A binder for this site on the HigA family antitoxin from Kingella faces a mixed chemical problem. The surface is mostly helical, with nonpolar side chains lying among charged and hydroxyl-bearing ones. Covering the nonpolar patches is favorable, but any polar group that loses its water in the process needs a new partner.

The target sequence is: MNSLLSAEPIHAGVILKSELAARGWTQNDLADIINRPPKTINQIITGKMGITADTAMQLSYALGISAETWLNLQSRYQLSLLAAESDKYADELHAFWATKCTISNGA

The starting binder, a nanobody (VHH), is: EVQLVESGGGLVQPGGSLTLSCAASGFTFSSHVMAWYRQAPGKKRELVAYIFLSGFRDYMDSVKGRFTISRDNAKNSVYLQMNSLRAEDTAVYYCAKDAAGGGGGGGGGFDYWGQGTLVTVSS

The predicted pose of the binder on its target:
């Protein structure tokens, strides 16, 4: 099985960590480059803090990956978590509607 | 100046395979997210796949399992391996780069496209 074909949703901080490693940078190196506390960088990488628009712009200067790309990665991850919960909610809602009205009416 | 030159398009039968290539110059290729877009006649241009320096990559749902994006940073090139081609894959395919980098930093997504290469899937 090719794992790239079934890639799971990935937190943007994990992607950031991998991009730093590919460049040979430490979290402290990034913190220095974008003038942020090292703790802030660590919190983003570990998923404890989201990427703000300001931070996304700073990452774009440092890494050459647009702010929009960073924010989209974060949004796609968050939506994937909510979609899993929404599937459960949608199933409950479908069952509710099936017992109440329109599907019985079509029989 | 930024240049993206796509090649490898052509006519192929359904179920067939093609490899698209994109040669890039005029920017620091290894620091940018690269992508393939496509545009079928009368349709909006759509994102097909993208790939990061680290090798992280993703695909639109309809091509997952059939298409593979890759990059060769030494050759400043990005590739799209297309397998199990279908008629709906017929389009002009464009190589694109992420907007960021340089002094701009920009908030926008992909900001430059090549001229495109035509892929026609028909019997």
């Amino acid at each position: 099985m090719n794992s790239l074909l079934s890639a799971e949703p990935i937190h943007a901080g994990v992607i950031l960590k991998s991009e730093l490693a590919a460049r040979g940078w430490t979290q402290n190196d990034l913190a220095d480059i974008i003038n942020r506390p090292p703790k802030t960088i660590n919190q983003i990488i570990t998923g404890k803090m989201g990427i703000t628009a300001d931070t996304a712009m700073q990452l774009s200067y440092a890494l050459g990956i647009s702010a929009e790309t960073w924010l989209n990665l974060q949004s796609r991850y968050q939506l994937s978590l909510l979609a899993a919960e929404s599937d459960k909610y949608a199933d409950e809602l479908h069952a509710f509607w099936a017992t109440k009205c329109t599907i019985s009416n079509g029989a | 100046e930024v240049q993206l030159v796509e090649s490898g398009g052509g006519l192929v039968q359904p179920g067939g395979s093609l490899t698209l290539s994109c040669a890039a110059s005029g920017f620091t290729f290894s620091s940018h997210v690269m992508a393939w877009y496509r545009q079928a006649p009368g349709k909006k241009r759509e994102l097909v796949a993208y790939i990061f320096l680290s090798g992280f990559r993703d695909y639109m749902d309809s091509v997952k399992g059939r298409f593979t994006i890759s990059r060769d940073n030494a050759k400043n090139s990005v590739y799209l391996q297309m397998n199990s081609l279908r008629a709906e894959d017929t389009a002009v395919y464009y190589c694109a780069k992420d907007a960021a980098g340089g002094g701009g930093g920009g908030g926008g997504g992909f900001d430059y496209w090549g001229q495109g290469t035509l892929v026609t899937v028909s019997s």

Numbering runs sequentially along each chain and follows no antibody scheme. All structures and binding outcomes here are computed rather than measured.

At the start, the binder's CDR2 loop sets Phe52 and Phe56 around target Ile15, while its Ser54 hydrogen-bonds to target Glu19 and its Asp58 forms a salt bridge with target Arg76. Val33 in CDR1 rests against target Ile65. The glycine-rich CDR3 meets the target between Ser60 and Thr69. Each candidate is made from the working design, the best so far, and compared with it.

The candidate L53S/G109R scores below the starting design. Leu53 in CDR2 lies against target Ala22 and Arg23, and the backbone of Gly109 in CDR3 hydrogen-bonds to target Glu68. Serine offers less nonpolar surface and arginine restricts a flexible backbone, but the candidate cannot be placed reliably, so neither explanation is confirmed.

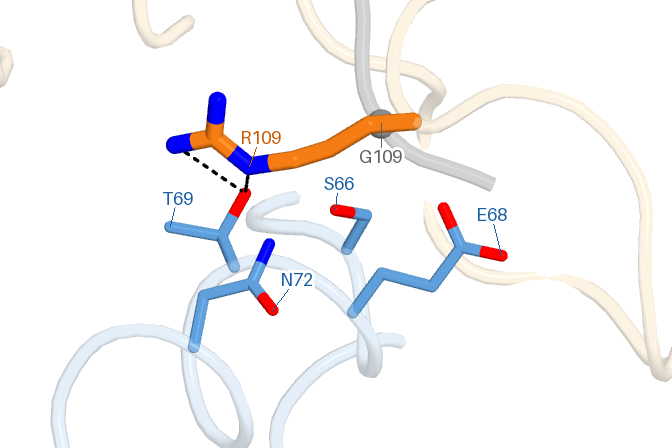
G109R beside target Ser66, Glu68 and Asn72, with old side chains gray, new ones orange and target residues blue. Only one of the repeated predictions is pictured each time, with dashes for its possible hydrogen bonds; a bond that most other predictions lack is treated as absent in the text.

D98R/A99L, in CDR3, also underperforms in silico. The binder's Asp98 hydrogen-bonds to target Ser66 and Thr69, including the Ser66 backbone, whereas its Ala99 only grazes that serine. Arginine's side chain cannot accept hydrogen bonds as a carboxylate does, a plausible cost, although no dependable complex emerges and the leucine may contribute.

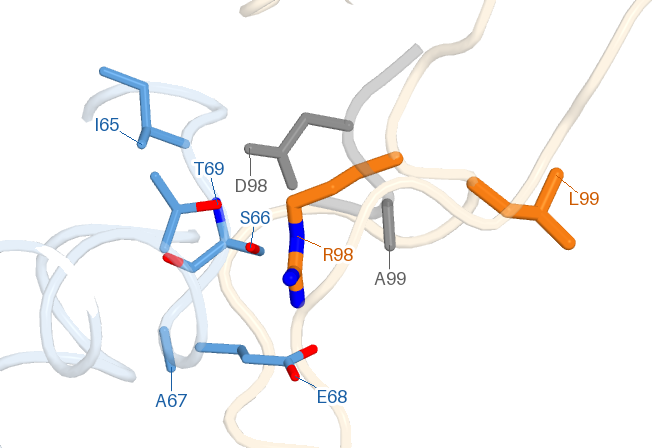
D98R/A99L laid onto the earlier design's pose, with target Ile65 through Thr69.

With H32Y/A100G, computed binding goes up, and this becomes the working design. In CDR1, His32 skims target Gly64, while Tyr32 has no lasting contact. In CDR3, Ala100 rests on target Gly64, while Gly100 lightly brushes target Gly64 through Ser66. Glycine may let the loop settle more easily, but the contacts do not explain the gain or assign it to either swap.

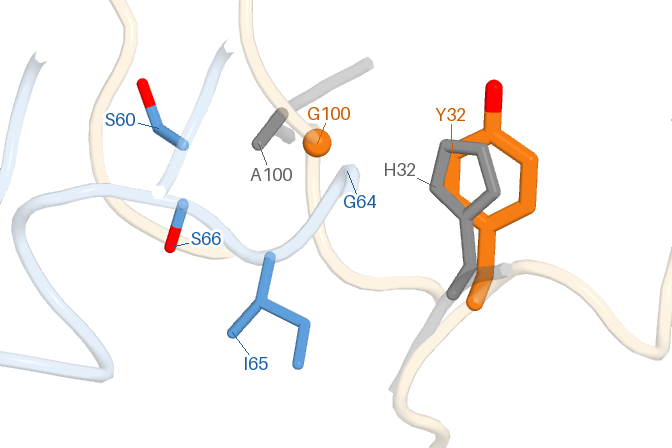
H32Y/A100G near target Ser60, Gly64, Ile65 and Ser66.

D98T scores far below the working design. Threonine is neutral and branched, and probably cannot reproduce the aspartate's hydrogen bonds to target Ser66 and Thr69. Its own contacts are uncertain, but this single swap shows how much the prediction depends on binder position 98.

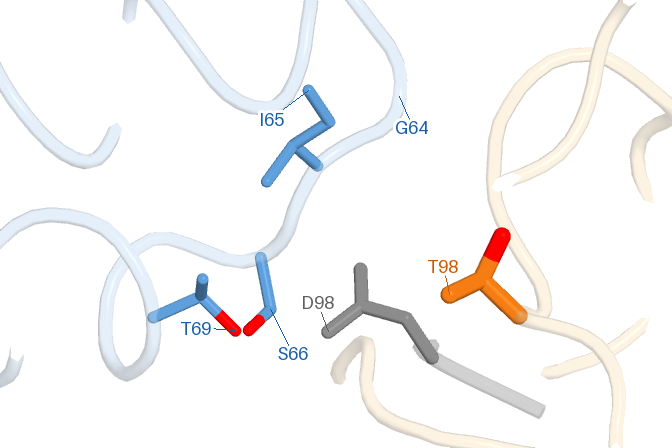
D98T with target Gly64, Ile65, Ser66 and Thr69.

G100T is expected to hurt. The light contacts at this CDR3 position shift from target Gly64 through Ser66 to Ser60 and Tyr61. Binder Ser31, Tyr32 and Leu53 gain contacts, but binder Phe52 leaves target Thr69, and binder Tyr59 loses its backbone hydrogen bond to target Arg76. A branched side chain here may nudge the whole binder out of position.

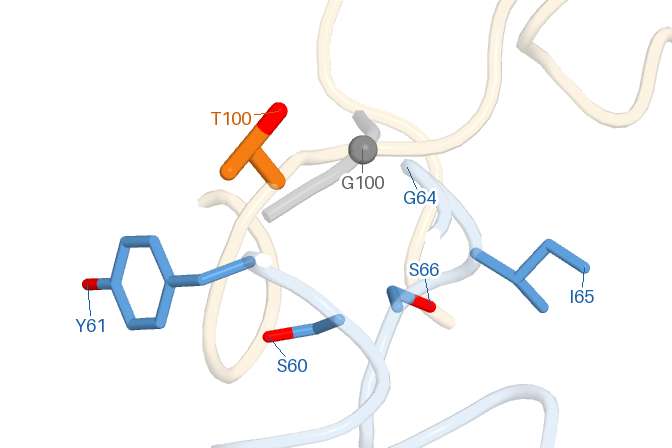
G100T among target Ser60, Tyr61 and Gly64 through Ser66.

S54K/G107L sends computed binding sharply down. Binder Ser54 engages target Glu19 through both hydroxyl and backbone, while Gly107 in CDR3 has no regular partner. Lysine complements glutamate in charge but may be too long for that close arrangement. With two swaps and no trustworthy placement, this remains an inference.

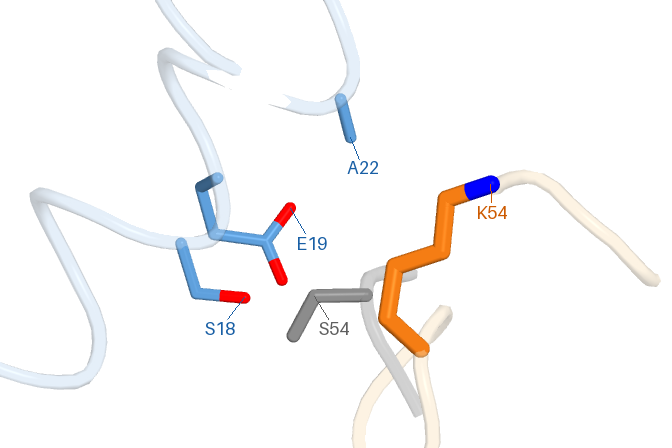
S54K beside target Ser18, Glu19 and Ala22.

S31M/L53D underperforms heavily in silico. Beforehand, Ser31 in CDR1 only skims target Gly64, and Leu53 in CDR2 is in faint contact with target Glu19 and Arg23. Those contacts hardly explain so large a loss, and the new ones are unresolved. Repulsion between the added aspartate and target Glu19 is one possibility.

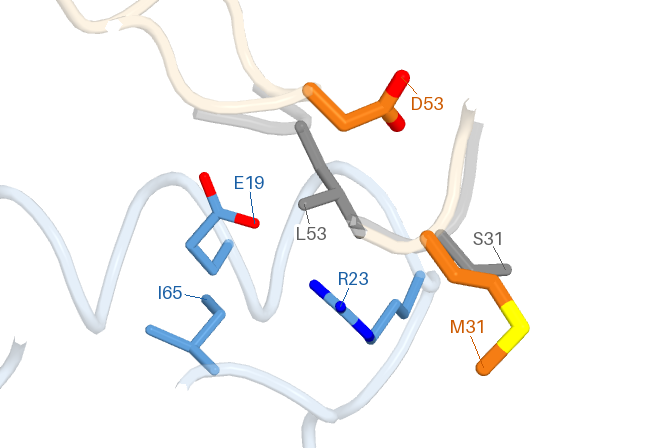
S31M/L53D with target Glu19, Arg23 and Ile65.

G101A scores far above the working design and replaces it. Where Gly101 in CDR3 loosely brushes the target, the alanine methyl sits against target Tyr61. Its binder neighbors Gly100, Gly102 and Gly103 gain backbone-to-backbone hydrogen bonds with target Ser66, Ala67 and Glu68, respectively. A glycine-rich loop pays heavily in entropy to adopt one shape, so the methyl probably helps both by making contact and by favoring a shape that pairs with the target's main chain.

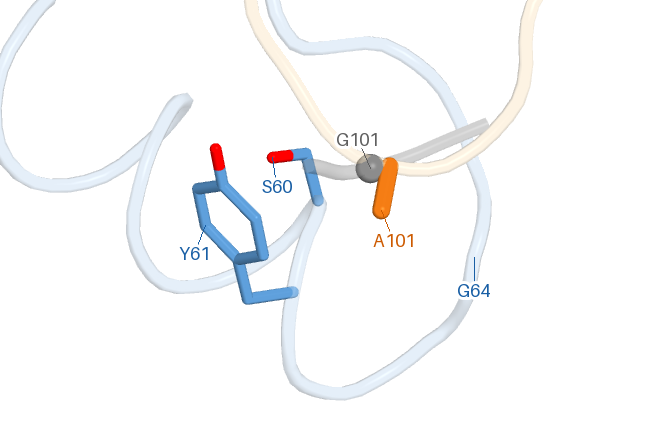
G101A next to target Ser60, Tyr61 and Gly64.

F52M/G102K is far inferior by the score. Binder Phe52 spans target Ile15, Glu19, Thr69 and Leu73, of which methionine keeps only Ile15. Binder Lys102 loses the glycine's hydrogen bonds to target Ser60 and Ala67, and the backbone pairing by binder Gly100 and Gly103 also disappears. Both loops suffer, so neither swap can take all the blame.

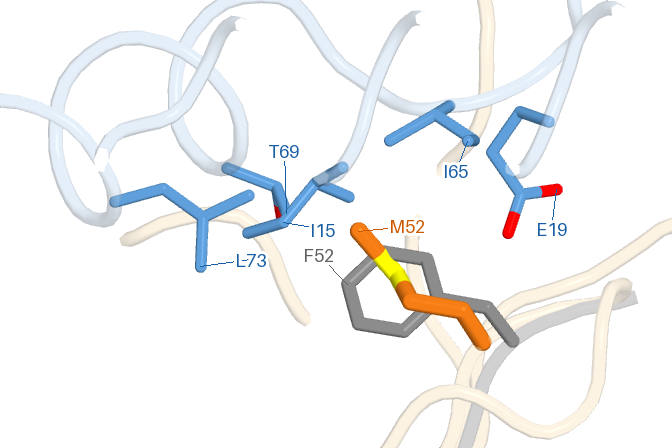
F52M amid target Ile15, Glu19, Ile65, Thr69 and Leu73.

V33I, in CDR1, lowers computed binding. Both valine and isoleucine lean on target Ile65, so the contacts leave the loss unexplained. The extra carbon may crowd a space that valine already fills.

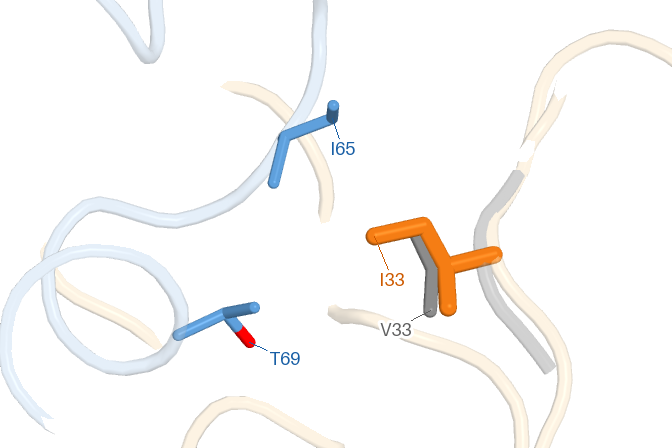
V33I with target Ile65 and Thr69.

D98E scores below the working design. Glutamate retains the hydrogen bonds to target Ser66 and Thr69 and adds contact with target Ile65, but binder Gly109 loses its backbone bond to target Ser66. Keeping the carboxylate may limit the damage, while the longer side chain perhaps strains the surrounding loop.

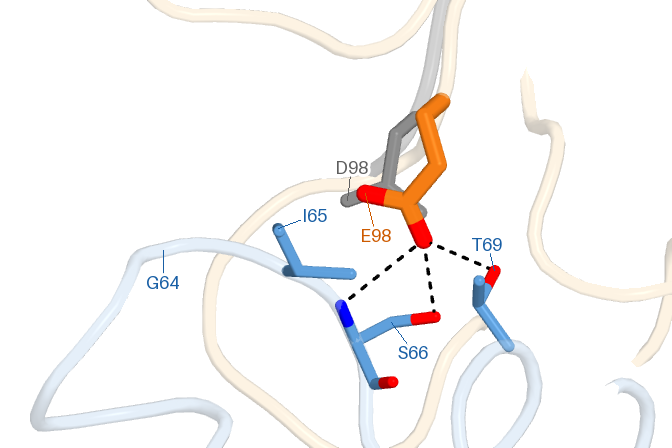
D98E beside target Gly64, Ile65, Ser66 and Thr69.

D98Q/G102S is expected to hurt greatly, and gives no reliable binding geometry. Glutamine lengthens and neutralizes the side chain that engages target Ser66 and Thr69. Serine adds bulk where the binder's backbone bonds to target Ser60 and Ala67. Either could upset CDR3.

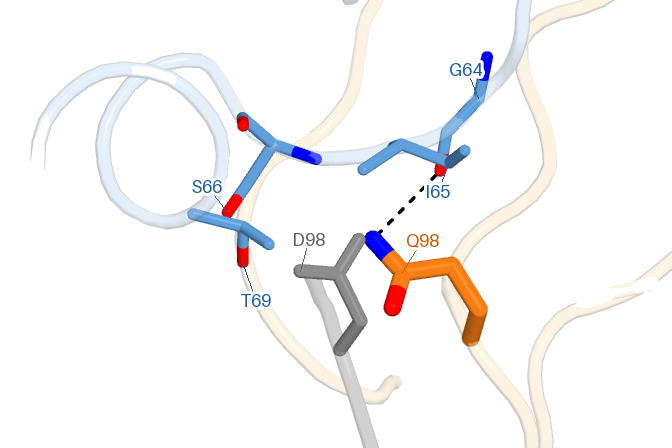
D98Q near target Gly64, Ile65, Ser66 and Thr69.

G107D leaves computed binding essentially unchanged and is not kept. Glycine and aspartate alike make only glancing contact with target Glu68. This CDR3 position is probably exposed enough for the two negative charges to stay apart.

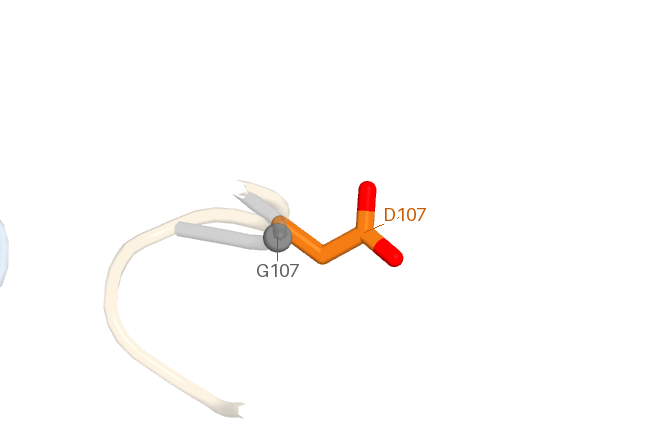
G107D, with no target residue close enough to be drawn.

With S54Y, computed binding falls steeply. The binder's serine fits against target Ser18 and Glu19 and hydrogen-bonds to the latter. Tyrosine gives up those bonds and lies against target Ala22 and Arg23 instead. Binder Phe52 and Leu53 gain contact with target Ile65, but added nonpolar contact apparently cannot replace a small, well-placed hydrogen-bond donor.

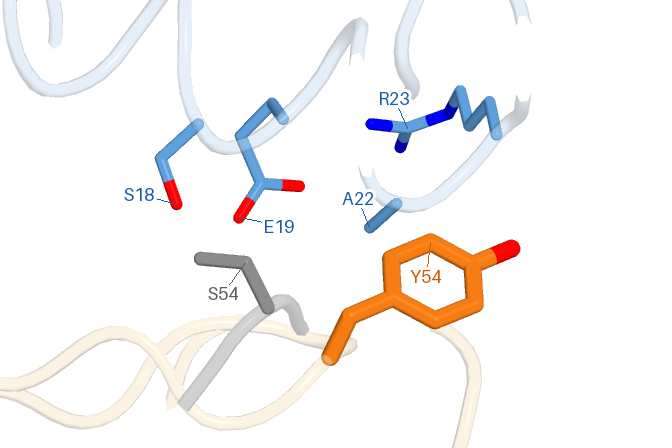
S54Y alongside target Ser18, Glu19, Ala22 and Arg23.

F56Y/G108D scores about level with the working design, which stays in place. Binder Phe56 covers target Ile10, Val14, Ile15 and Ser18, whereas tyrosine keeps only Ile15. In CDR3, Asp108 retains a backbone bond to target Asn72, but binder positions 103, 108 and 109 lose theirs to target Glu68. Binder Phe52 regains target Ile65, though it is unclear why the losses cost so little.

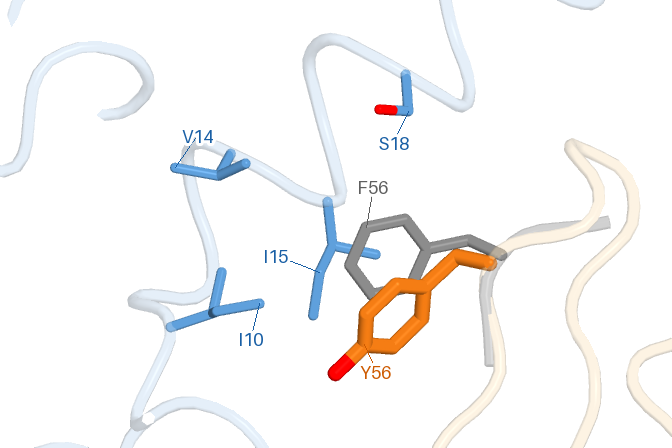
F56Y with target Ile10, Val14, Ile15 and Ser18.

F52V/L53W, in CDR2, underperforms by a wide margin in silico. Valine is probably too short to bridge target Ile15 and Leu73 as the phenyl ring does, and tryptophan adds bulk where leucine only grazes target Glu19 and Arg23. The model finds no convincing placement, and the two effects cannot be separated.

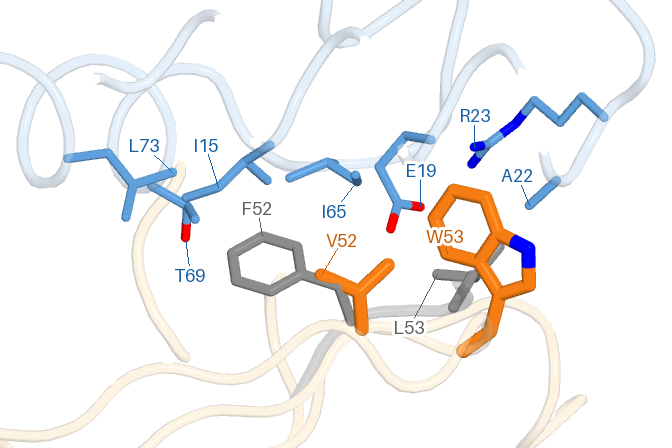
F52V/L53W laid onto the earlier design's pose, with target Ile15, Glu19, Arg23 and Leu73.

R57T/G108K is superior by the score, and both swaps are carried forward. Neither arginine nor threonine at CDR2 position 57 holds a contact with the target. Binder Lys108 keeps the glycine's backbone bonds to target Glu68 and Asn72, and the binder's framework Leu47 now meets target Arg76. A positive charge near target Glu68 may help, but no salt bridge appears and neither swap is tested alone.

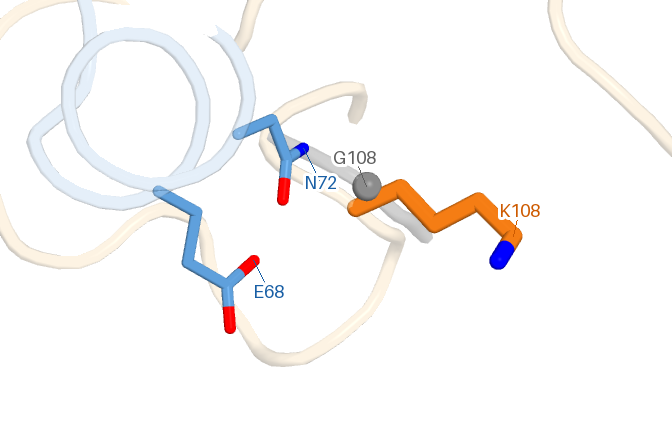
G108K beside target Glu68 and Asn72.

L53T/A101P scores below the new working design. Binder Thr53 gains a hydrogen bond to target Glu19, which leucine only brushes, and binder Pro101 reaches target Gly64 as well as Tyr61. However, binder Gly103 loses its backbone pairing with target Glu68. Proline's ring may distort the loop, although the threonine could also be responsible.

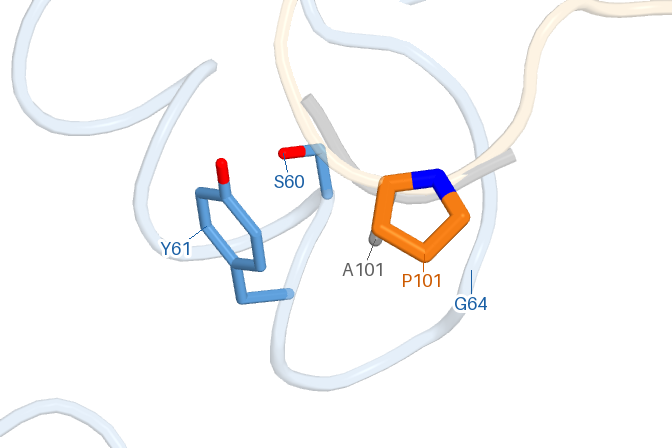
A101P near target Ser60, Tyr61 and Gly64.

The best design overall carries H32Y/R57T/A100G/G101A/G108K. It scores far above the start, and its interface is predicted with confidence.

Its sequence is: EVQLVESGGGLVQPGGSLTLSCAASGFTFSSYVMAWYRQAPGKKRELVAYIFLSGFTDYMDSVKGRFTISRDNAKNSVYLQMNSLRAEDTAVYYCAKDAGAGGGGGGKGFDYWGQGTLVTVSS

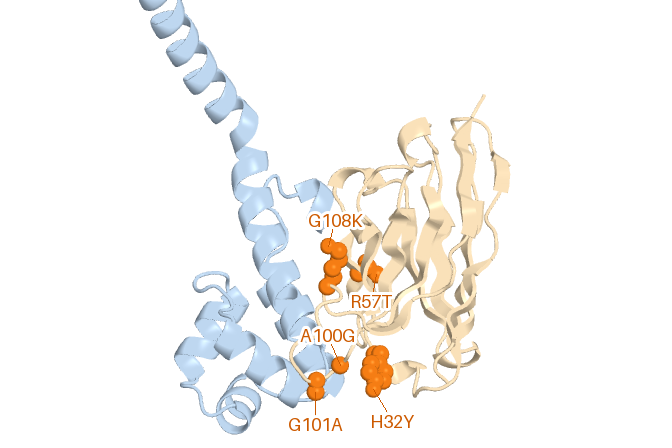
The whole final complex, with the target pale blue, the binder pale orange and the side chains that differ from the start as orange spheres.

The predictions favor a binder whose CDR3 lays its backbone along target Ser66 through Glu68. That means aspartate at binder position 98 for target Ser66 and Thr69, alanine at 101 against target Tyr61, and glycines at 100, 102 and 103 for close backbone pairing. Binder position 107 tolerates aspartate, and lysine at 108 is favored together with threonine at 57.

Elsewhere on the binder, they favor Val33 against target Ile65, Phe52 across target Ile15 and Leu73, and a small hydroxyl side chain, Ser54, at target Glu19. An aromatic ring at binder position 56 and the salt bridge from binder Asp58 to target Arg76 complete the modelled interface, though no candidate removes either. The clearest things to avoid are replacing the binder's Asp98, even with glutamate, and adding bulk at its positions 33, 54 or 100. Changing binder Phe52, Leu53 or Gly102 also looks unfavorable, but that evidence comes only from paired swaps.